# Shaping a minibinder against a DUF1905 protein

The target is a bacterial DUF1905 domain-containing protein, or possibly one domain of it: MKKYKVTGKIKRFPGKGGWFYVELNKKMSEVLRPLVKNRWPALLAASFTLNQTSWKSSIMPIKEGPLFIALPAKIRKCEQLEEGQKVNIEFLLSDNRIF

The starting binder has 90 residues: GYYEYKYLDDSEENPRIFFVKIDQKLKNGKEVPAIVLSIGEEDGSMKLATGTFSYDADKKTWTLTLDSGEKITFNEDQIVGPLNKNPVEQ

Predicted complex (target, then binder):
Amino acid sequence: MKKYKVTGKIKRFPGKGGWFYVELNKKMSEVLRPLVKNRWPALLAASFTLNQTSWKSSIMPIKEGPLFIALPAKIRKCEQLEEGQKVNIEFLLSDNRIF
Amino acid sequence: GYYEYKYLDDSEENPRIFFVKIDQKLKNGKEVPAIVLSIGEEDGSMKLATGTFSYDADKKTWTLTLDSGEKITFNEDQIVGPLNKNPVEQ
């Protein structure tokens, strides 16, 4: 069971929806991208931990860019996260790789 | 294979990202069976559903109609997947 670590600044998608995310760096994105390429849906199910809060969701590509981790509103509220803040996220890929 | 569409729904009530899979090219005004995965912004939850997917060339919008009866309409600004993955015939 491999644990991954990501450090990055919280970014926001343009638009109204409130989507916030952290990008995986180029090296990690290219290492993991083969796992999502040429399959539907193009995402990796994972369990994420930030500070003391954990959640289950997915890692996904956006267009031709890096892979990213979305920060759900519940998590941002619980951990008082804001755009531009630097965070550390650990994640484990799910053994059940359906979706 | 298949064709896929990825849309960001930034509605204030229930923001989601939709991954839509269809097995045939869209034709203007024709509904096509679709498999749909959505990911909610509130908690990151993933939900799988089925429905139909269509394109309206006059409005330049796509409509996803879920078996639940829910309808979601997307325009070009909401496309978040690869730009050349949205095939439409005529």

The target's site includes a loop from F13 to W19, another around W40 and P41, strand residues S58, M60, P61 and F68, a helix bearing A73, K74 and R76, and the terminal I98 and F99. Every statement about binding rests on a predicted interface, and the structures too are computed rather than measured.

Each step makes swaps in the binder and compares the variant with the current lead, the best design so far.

## The binder's strands and loops

Step 1. Binder K21 rests against target W40. Binder E41 touches target G18 and W19, shares a backbone hydrogen bond with A73 and forms a salt bridge with R76. What does K21F/E41Q do?

Result: A large predicted loss, with no reliable pose. Glutamine lacks the charge to pair with target R76, a plausible cause, though K21F may contribute too.

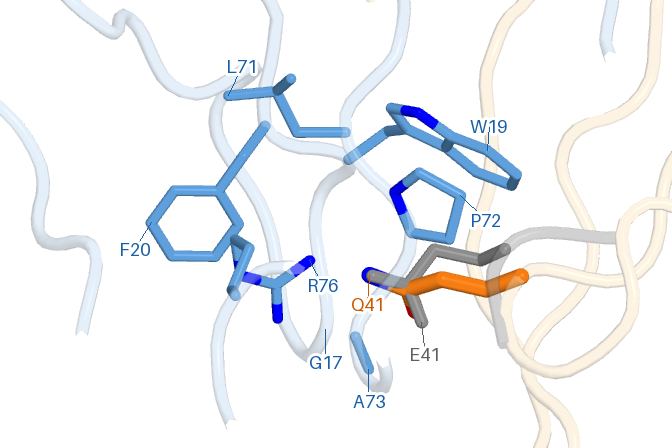
E41Q near target W19, A73 and R76, with the old side chain gray, the new one orange and the target's residues blue. Dashes in these pictures mark polar contacts in a single prediction; the description keeps to bonds found in a majority of the models.

Step 2. Binder L37, in the third strand, lies against target W40, P41 and F99, while loop residue D43 grazes target K56, P72 and K74. How does L37M/D43S compare?

Result: The prediction hardly moves, and the lead stays. M37 keeps all three partners and S43 remains peripheral. Either flexible or branched hydrophobic bulk seems to suit position 37.

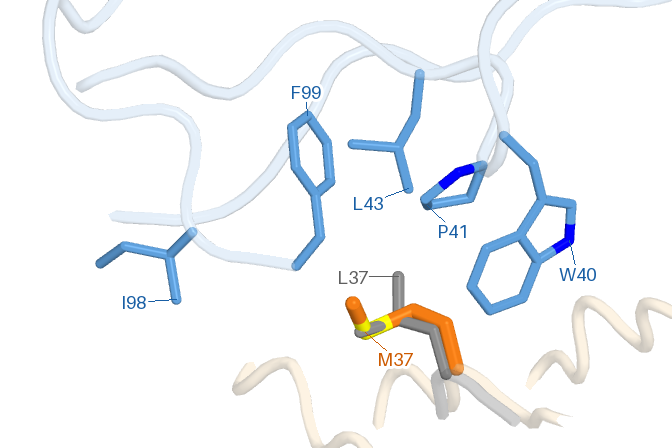
L37M among target W40, P41 and F99.

Step 3. Binder P15 brushes target G17 and W19. Through their backbones, binder E42 hydrogen-bonds to target A73 and K74, and binder V80 to target K63. What follows from P15E/E42H/V80A?

Result: Neither a predicted gain nor a loss. E15 meets target G17, and A80 loses the K63 bond. H42 keeps its bonds, probably because they need no particular side chain.

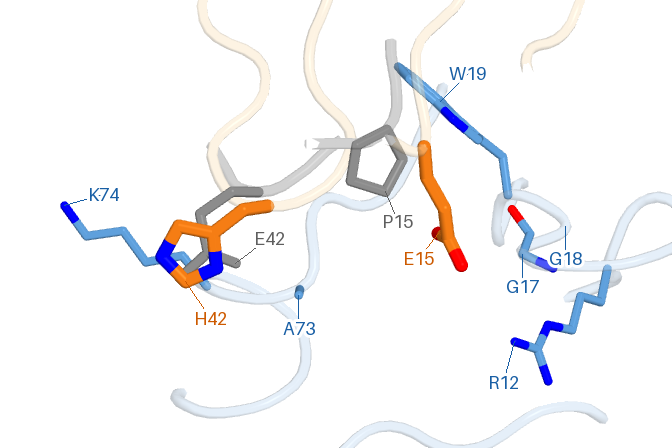
E42H and P15E with target G17, W19, A73 and K74.

Step 4. Binder D10 touches target K16 and G17 and hydrogen-bonds to the K16 backbone. K21 lies on target W40, and E42 pairs with target A73 and K74. What about D10A/K21E/E42G?

Result: The predicted loss is large, and the binder finds no dependable placement. Glycine may loosen the loop at 42, or the charge reversal beside target W40 may hurt. The causes cannot be separated.

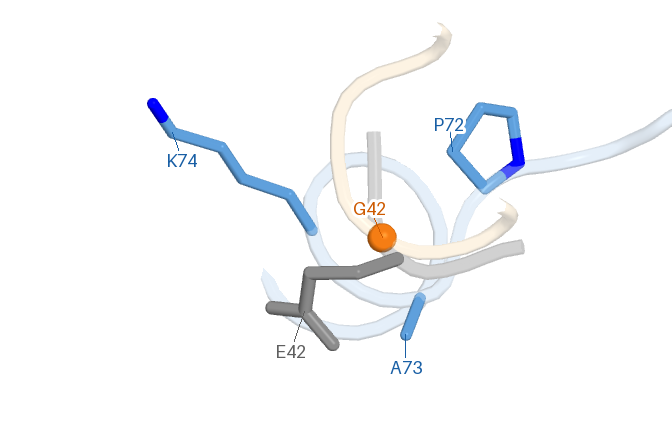
E42G beside target P72, A73 and K74.

Step 5. Binder D10 holds target K16 and G17, K30 has no lasting target contact, and third-strand I35 touches target W40. Where does D10K/K30E/I35T land?

Result: Level with the current lead in the prediction. K10 only skims target K16, E30 stays out of contact, and T35 still reaches W40. The original hydrogen bond at 10 looks dispensable here.

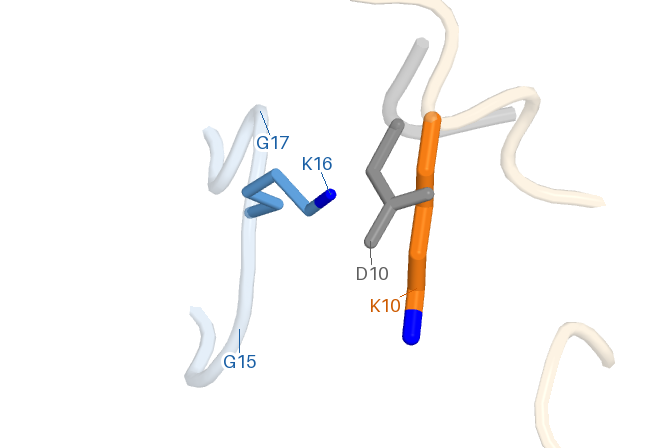
D10K by target G15, K16 and G17.

Step 6. Binder V20, in the second strand, has only glancing contact with target W40, as does loop residue G81 with target K63. What is the effect of V20K/G81V?

Result: A large predicted loss, without a trustworthy pose. Such light contacts do not explain it. Since its neighbors 19 and 21 face the target, V20 may point into the binder's core, where a charge would fit poorly.

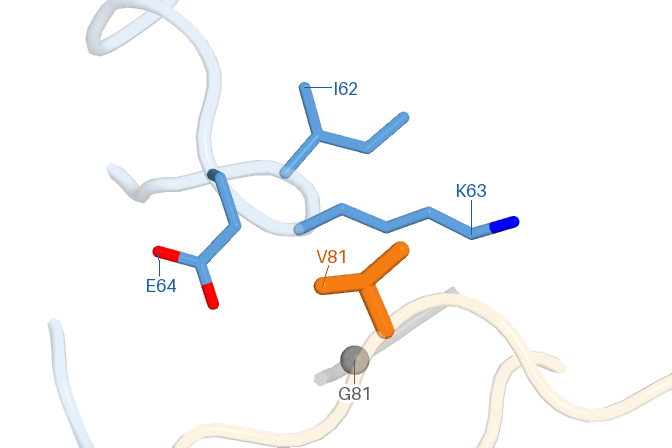
G81V near target I62, K63 and E64, with the variant overlaid on the lead's pose.

Step 7. Binder L8 leans on target W19, E41 pairs with target R76, and fourth-strand L48 meets target W40 and F99. How does L8M/E41Y/L48Y fare?

Result: It takes a large predicted loss and yields no credible complex. Tyrosine at 41 cannot form the salt bridge, and a ring at 48 might crowd the target's aromatic residues.

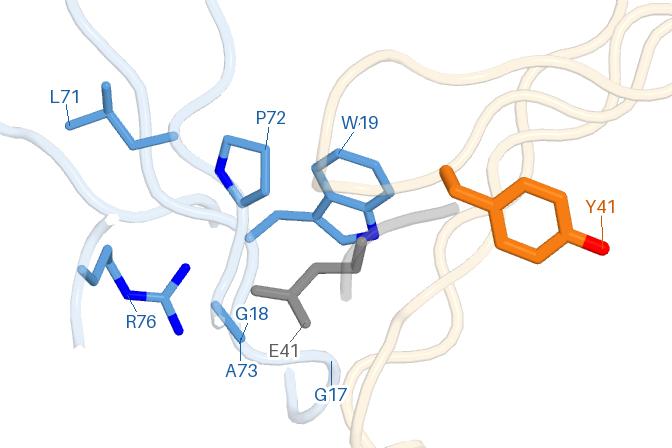
E41Y near target W19, A73 and R76, with the variant overlaid on the lead's pose.

Step 8. Binder D10 contacts target K16 and G17, I35 contacts target W40, and E41 bridges to target R76. What comes of D10Q/I35A/E41Y?

Result: The pose becomes uncertain in a large predicted loss. All three variants lacking E41 have done badly, which suggests its charge matters, although each carries other swaps.

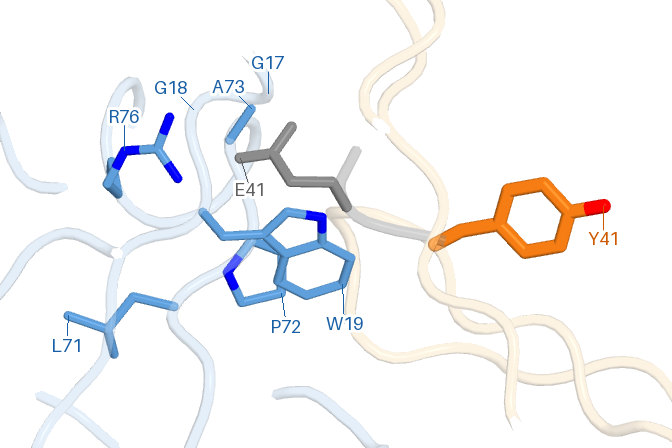
E41Y with target G18, W19 and R76, with the variant overlaid on the lead's pose.

Step 9. In the binder's second strand, R16 grazes target W19 and K21 lies against target W40. What does R16F/K21V bring?

Result: A large predicted loss, and no pose firm enough to read. K21 has now been replaced in three poor variants. Lysine's long chain and positive tip may suit tryptophan's ring better than these replacements do.

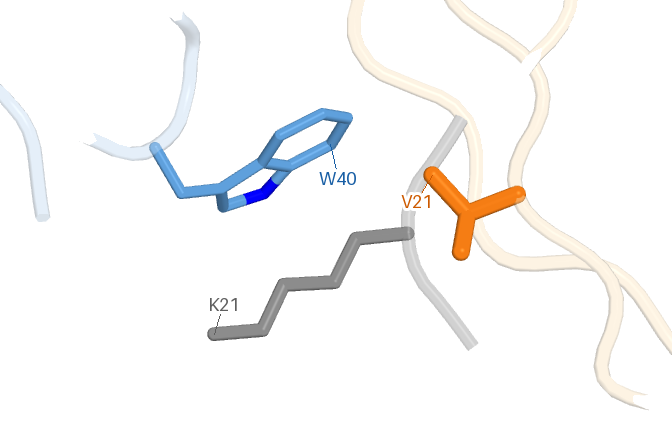
K21V next to target W40.

Step 10. Binder D9 and R16 both skim target W19, and G81 skims target K63. How does D9I/R16N/G81W compare?

Result: This is a predicted loss, milder than the earlier ones, again with an unreliable pose. The old contacts offer no explanation, and no swap can be singled out.

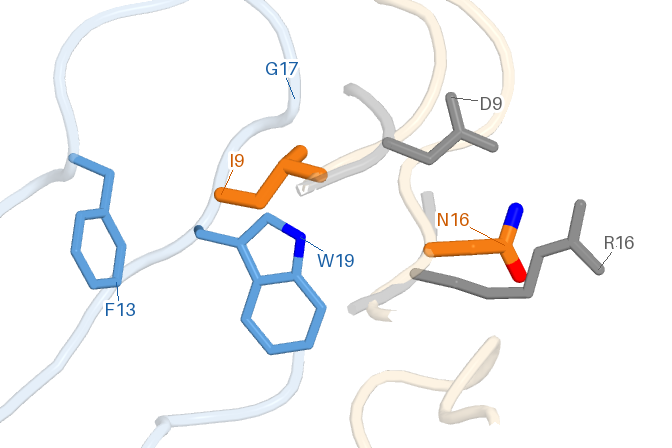
D9I and R16N near target F13, G17 and W19, with the variant overlaid on the lead's pose.

## The first strand and the surface around target W40

Step 11. Binder Y2 and E4 both touch target W40, and K6 hydrogen-bonds to the backbone of target P61. What does Y2F/E4Q/K6M do?

Result: A predicted gain, and all three swaps enter the new lead. F2 touches target R39 as well as W40. Q4 keeps W40 and hydrogen-bonds to the backbones of target R39 and A42, while M6 settles against target M60, P61 and F68.

Glutamine can donate hydrogen bonds to backbone carbonyls, which charged glutamate cannot, and methionine matches a nonpolar patch. Both probably help, but the credit belongs to the set.

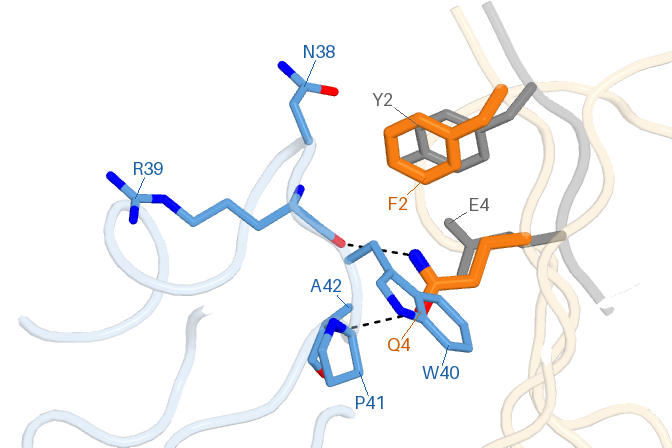
E4Q and Y2F with target R39, W40 and A42.

Step 12. Binder F2 now covers target R39 and W40, while R16 only brushes target W19. What happens with F2K/R16N?

Result: No appreciable predicted change, so the lead stands. K2 loses regular contact with the target and N16 remains marginal. The ring at 2 appears optional, which points toward positions 4 and 6 for the preceding gain.

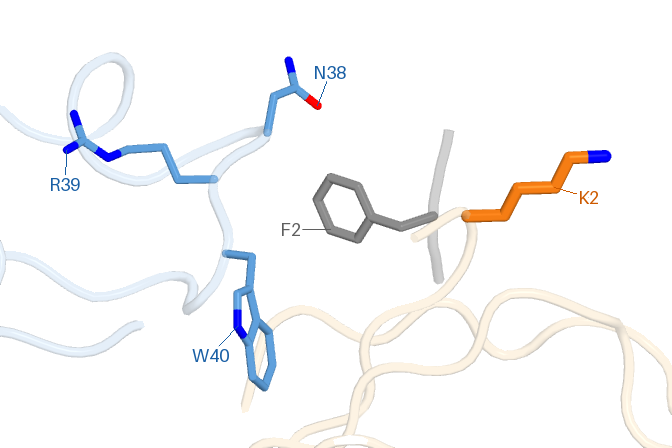
F2K beside target N38, R39 and W40.

Step 13. In the current lead, binder D10 touches target G15 and shares a backbone bond with G17. I35 meets target W40, and fourth-strand M46 barely reaches target S57. How does D10E/I35T/M46K perform?

Result: The trio gives a predicted gain and is carried forward. E10 touches target G15 and K16, and T35 retains W40. K46 hydrogen-bonds to target S58 and lies against F99. Its combination of polar tip and nonpolar stem makes it the likeliest contributor, though it is not tested alone.

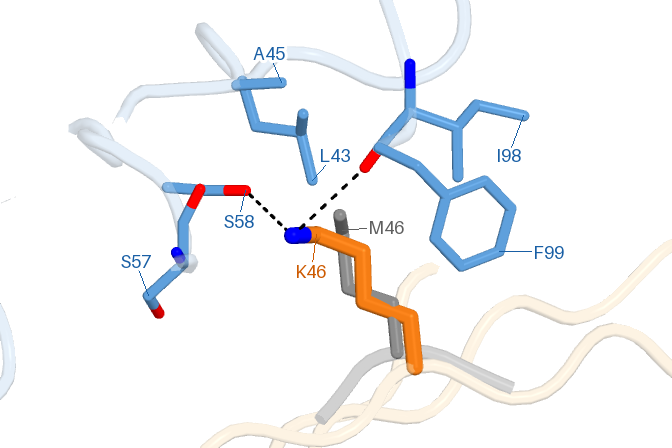
M46K among target S57, S58, I98 and F99.

Step 14. Binder Q4 bonds to the backbones of target R39 and A42 and touches W40. E10 meets target G15 and K16, and G81 grazes target P61, I62 and K63. What about Q4E/E10T/G81F?

Result: The variant suffers a large predicted loss. E4 still touches target W40 but loses both hydrogen bonds, and binder M6 slips off target M60 and P61. T10 makes only faint contact, while F81 reaches target I62. Losing the donor at 4 is a plausible cause.

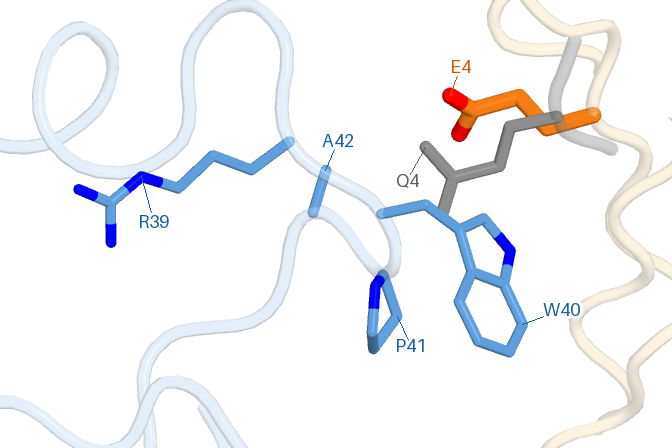
Q4E with target R39, W40, P41 and A42.

## The loops and the strands beside them

Step 15. Binder G81 sits loosely by target P61, I62 and K63, and P82 rests on target P61. Where does G81F/P82V land?

Result: The predicted outcome is a draw, and neither swap is kept. F81 picks up target P61 and K63 as V82 drops out of contact, perhaps an even trade. Position 81 can accept bulk here, so G81F is a weaker suspect for step 14.

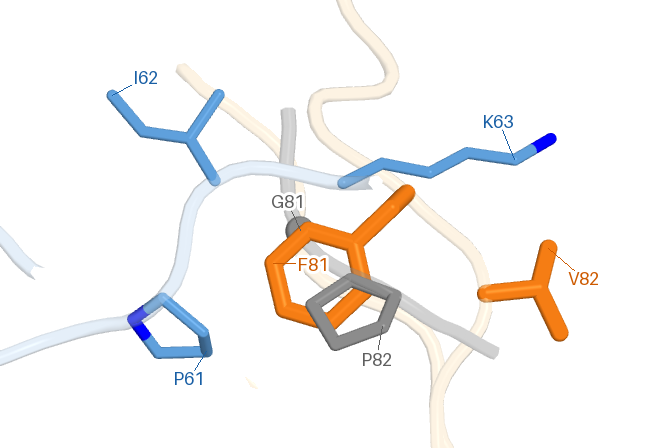
G81F and P82V by target P61, I62 and K63.

Step 16. Binder K21 lies on target W40, and the E42 backbone bonds to target A73 and K74. What follows from K21L/E42L?

Result: A large predicted loss, although both leucines preserve those contacts. Binder F2 loses target R39 and W40, and binder I79 loses target K63. The contacts explain little, but leucine removes a possible attraction between lysine's charge and the W40 ring, and another between E42 and target K74.

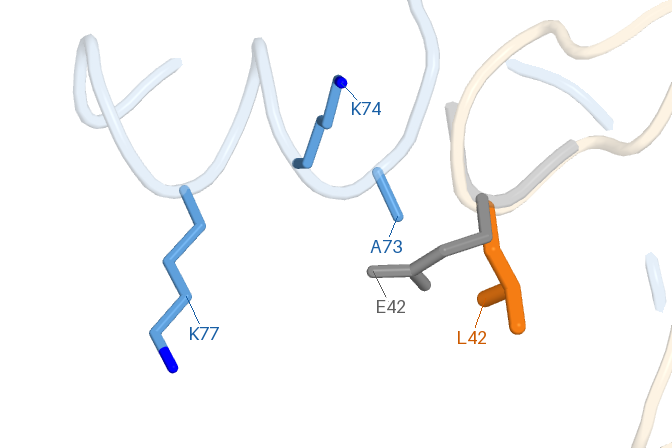
E42L near target A73, K74 and K77.

Step 17. Binder Q4 bonds to target R39 and A42, M6 covers target M60, P61 and F68, and K21 meets target W40. How does Q4S/M6K/K21G fare?

Result: The predicted loss is large. S4 hydrogen-bonds to target W40 in place of the two backbone partners. K6 bonds to the target P61 backbone and touches F68 but gives up M60, and G21 scarcely reaches W40. Thinner coverage at several points probably adds up.

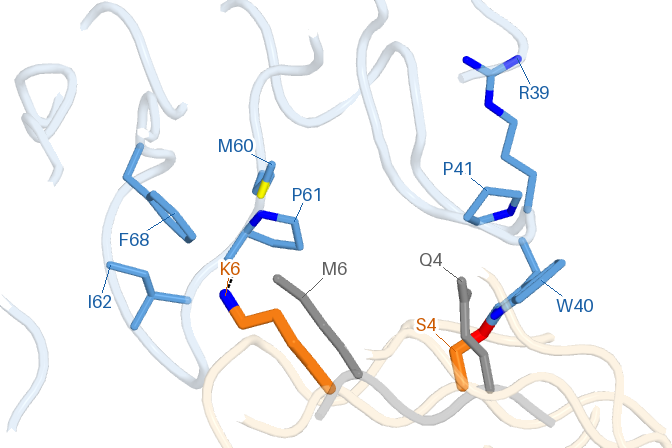
Q4S and M6K with target R39, W40, M60, P61 and F68.

Step 18. Binder Y7, in the first strand, has no consistent target contact, while E10 touches target G15 and K16. What does Y7F/E10D do?

Result: It earns a predicted gain and becomes the current lead. F7 stays clear of the target. D10, the starting residue, keeps target G15 and regains the backbone bond with G17. The shorter acid may let the loops pair more closely, or F7 may act through the binder's fold.

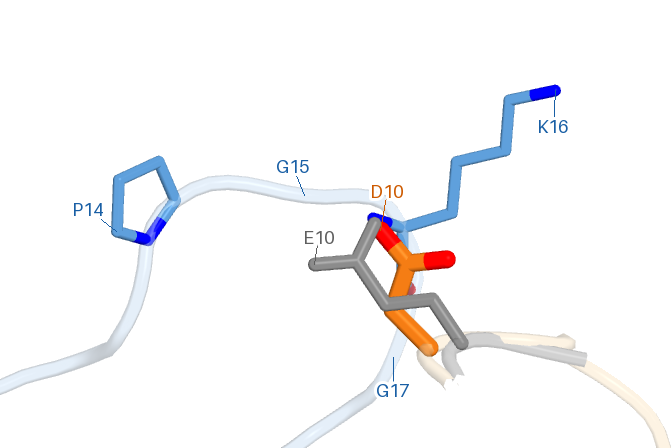
E10D beside target G15, K16 and G17.

Step 19. Binder D10 touches target G15 and shares a backbone bond with G17, and V80 shares one with target K63. How does D10P/V80L compare?

Result: A predicted loss, so the lead is retained. L80 keeps its bond and adds target F13, but P10 merely brushes target K16 and G17. Proline has no backbone NH and restricts the loop, which may explain the missing G17 bond.

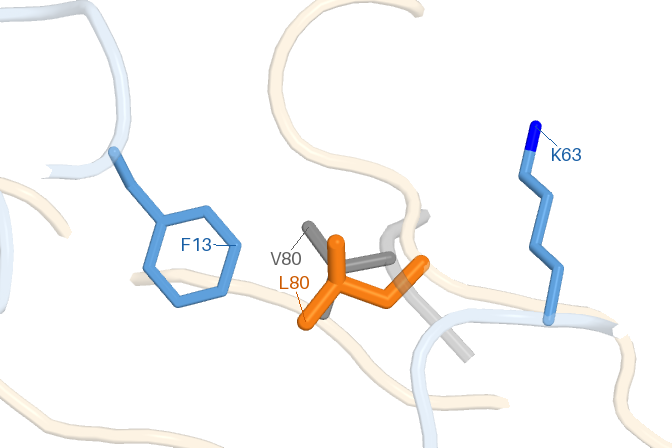
V80L with target F13 and K63.

## What this target wants

The best design is the one from step 18: GFYQYMFLDDSEENPRIFFVKIDQKLKNGKEVPATVLSIGEEDGSKKLATGTFSYDADKKTWTLTLDSGEKITFNEDQIVGPLNKNPVEQ

It carries Y2F/E4Q/K6M/Y7F/I35T/M46K, a large predicted gain over the start, and its interface is modelled with confidence.

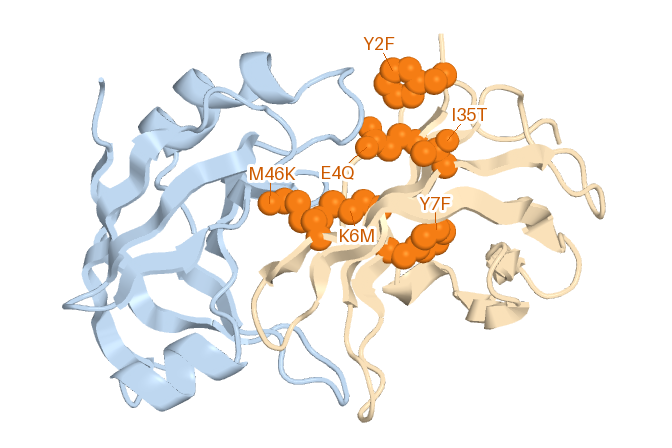
The whole final complex, with the target pale blue, the binder pale orange and side chains that differ from the start as orange spheres.

The predictions favor a binder sheet that surrounds target W40, using binder Q4, K21, T35, L37 and L48. They favor a hydrogen-bond donor at 4 long enough to reach the target backbone at R39 and A42, and a nonpolar side chain at 6 for target M60, P61 and F68. Hydrophobic binder L8, I17, F19 and I39 cover target W19 and M60, though most are never varied.

Around this center, the predictions favor lysine at binder 46 for target S58, I98 and F99, glutamate at 41 for target R76, and aspartate at 10 beside target G15 and G17. Binder positions 42 and 80 contribute backbone bonds. There appears to be some freedom at 2, 35 and 37.

The swaps to avoid are those that replace binder K21 or E41, since every such variant shows a large predicted loss. Shortening Q4, returning it to glutamate, or placing proline at 10 also looks unfavorable. Because swaps always come in groups, each of these preferences is an inference.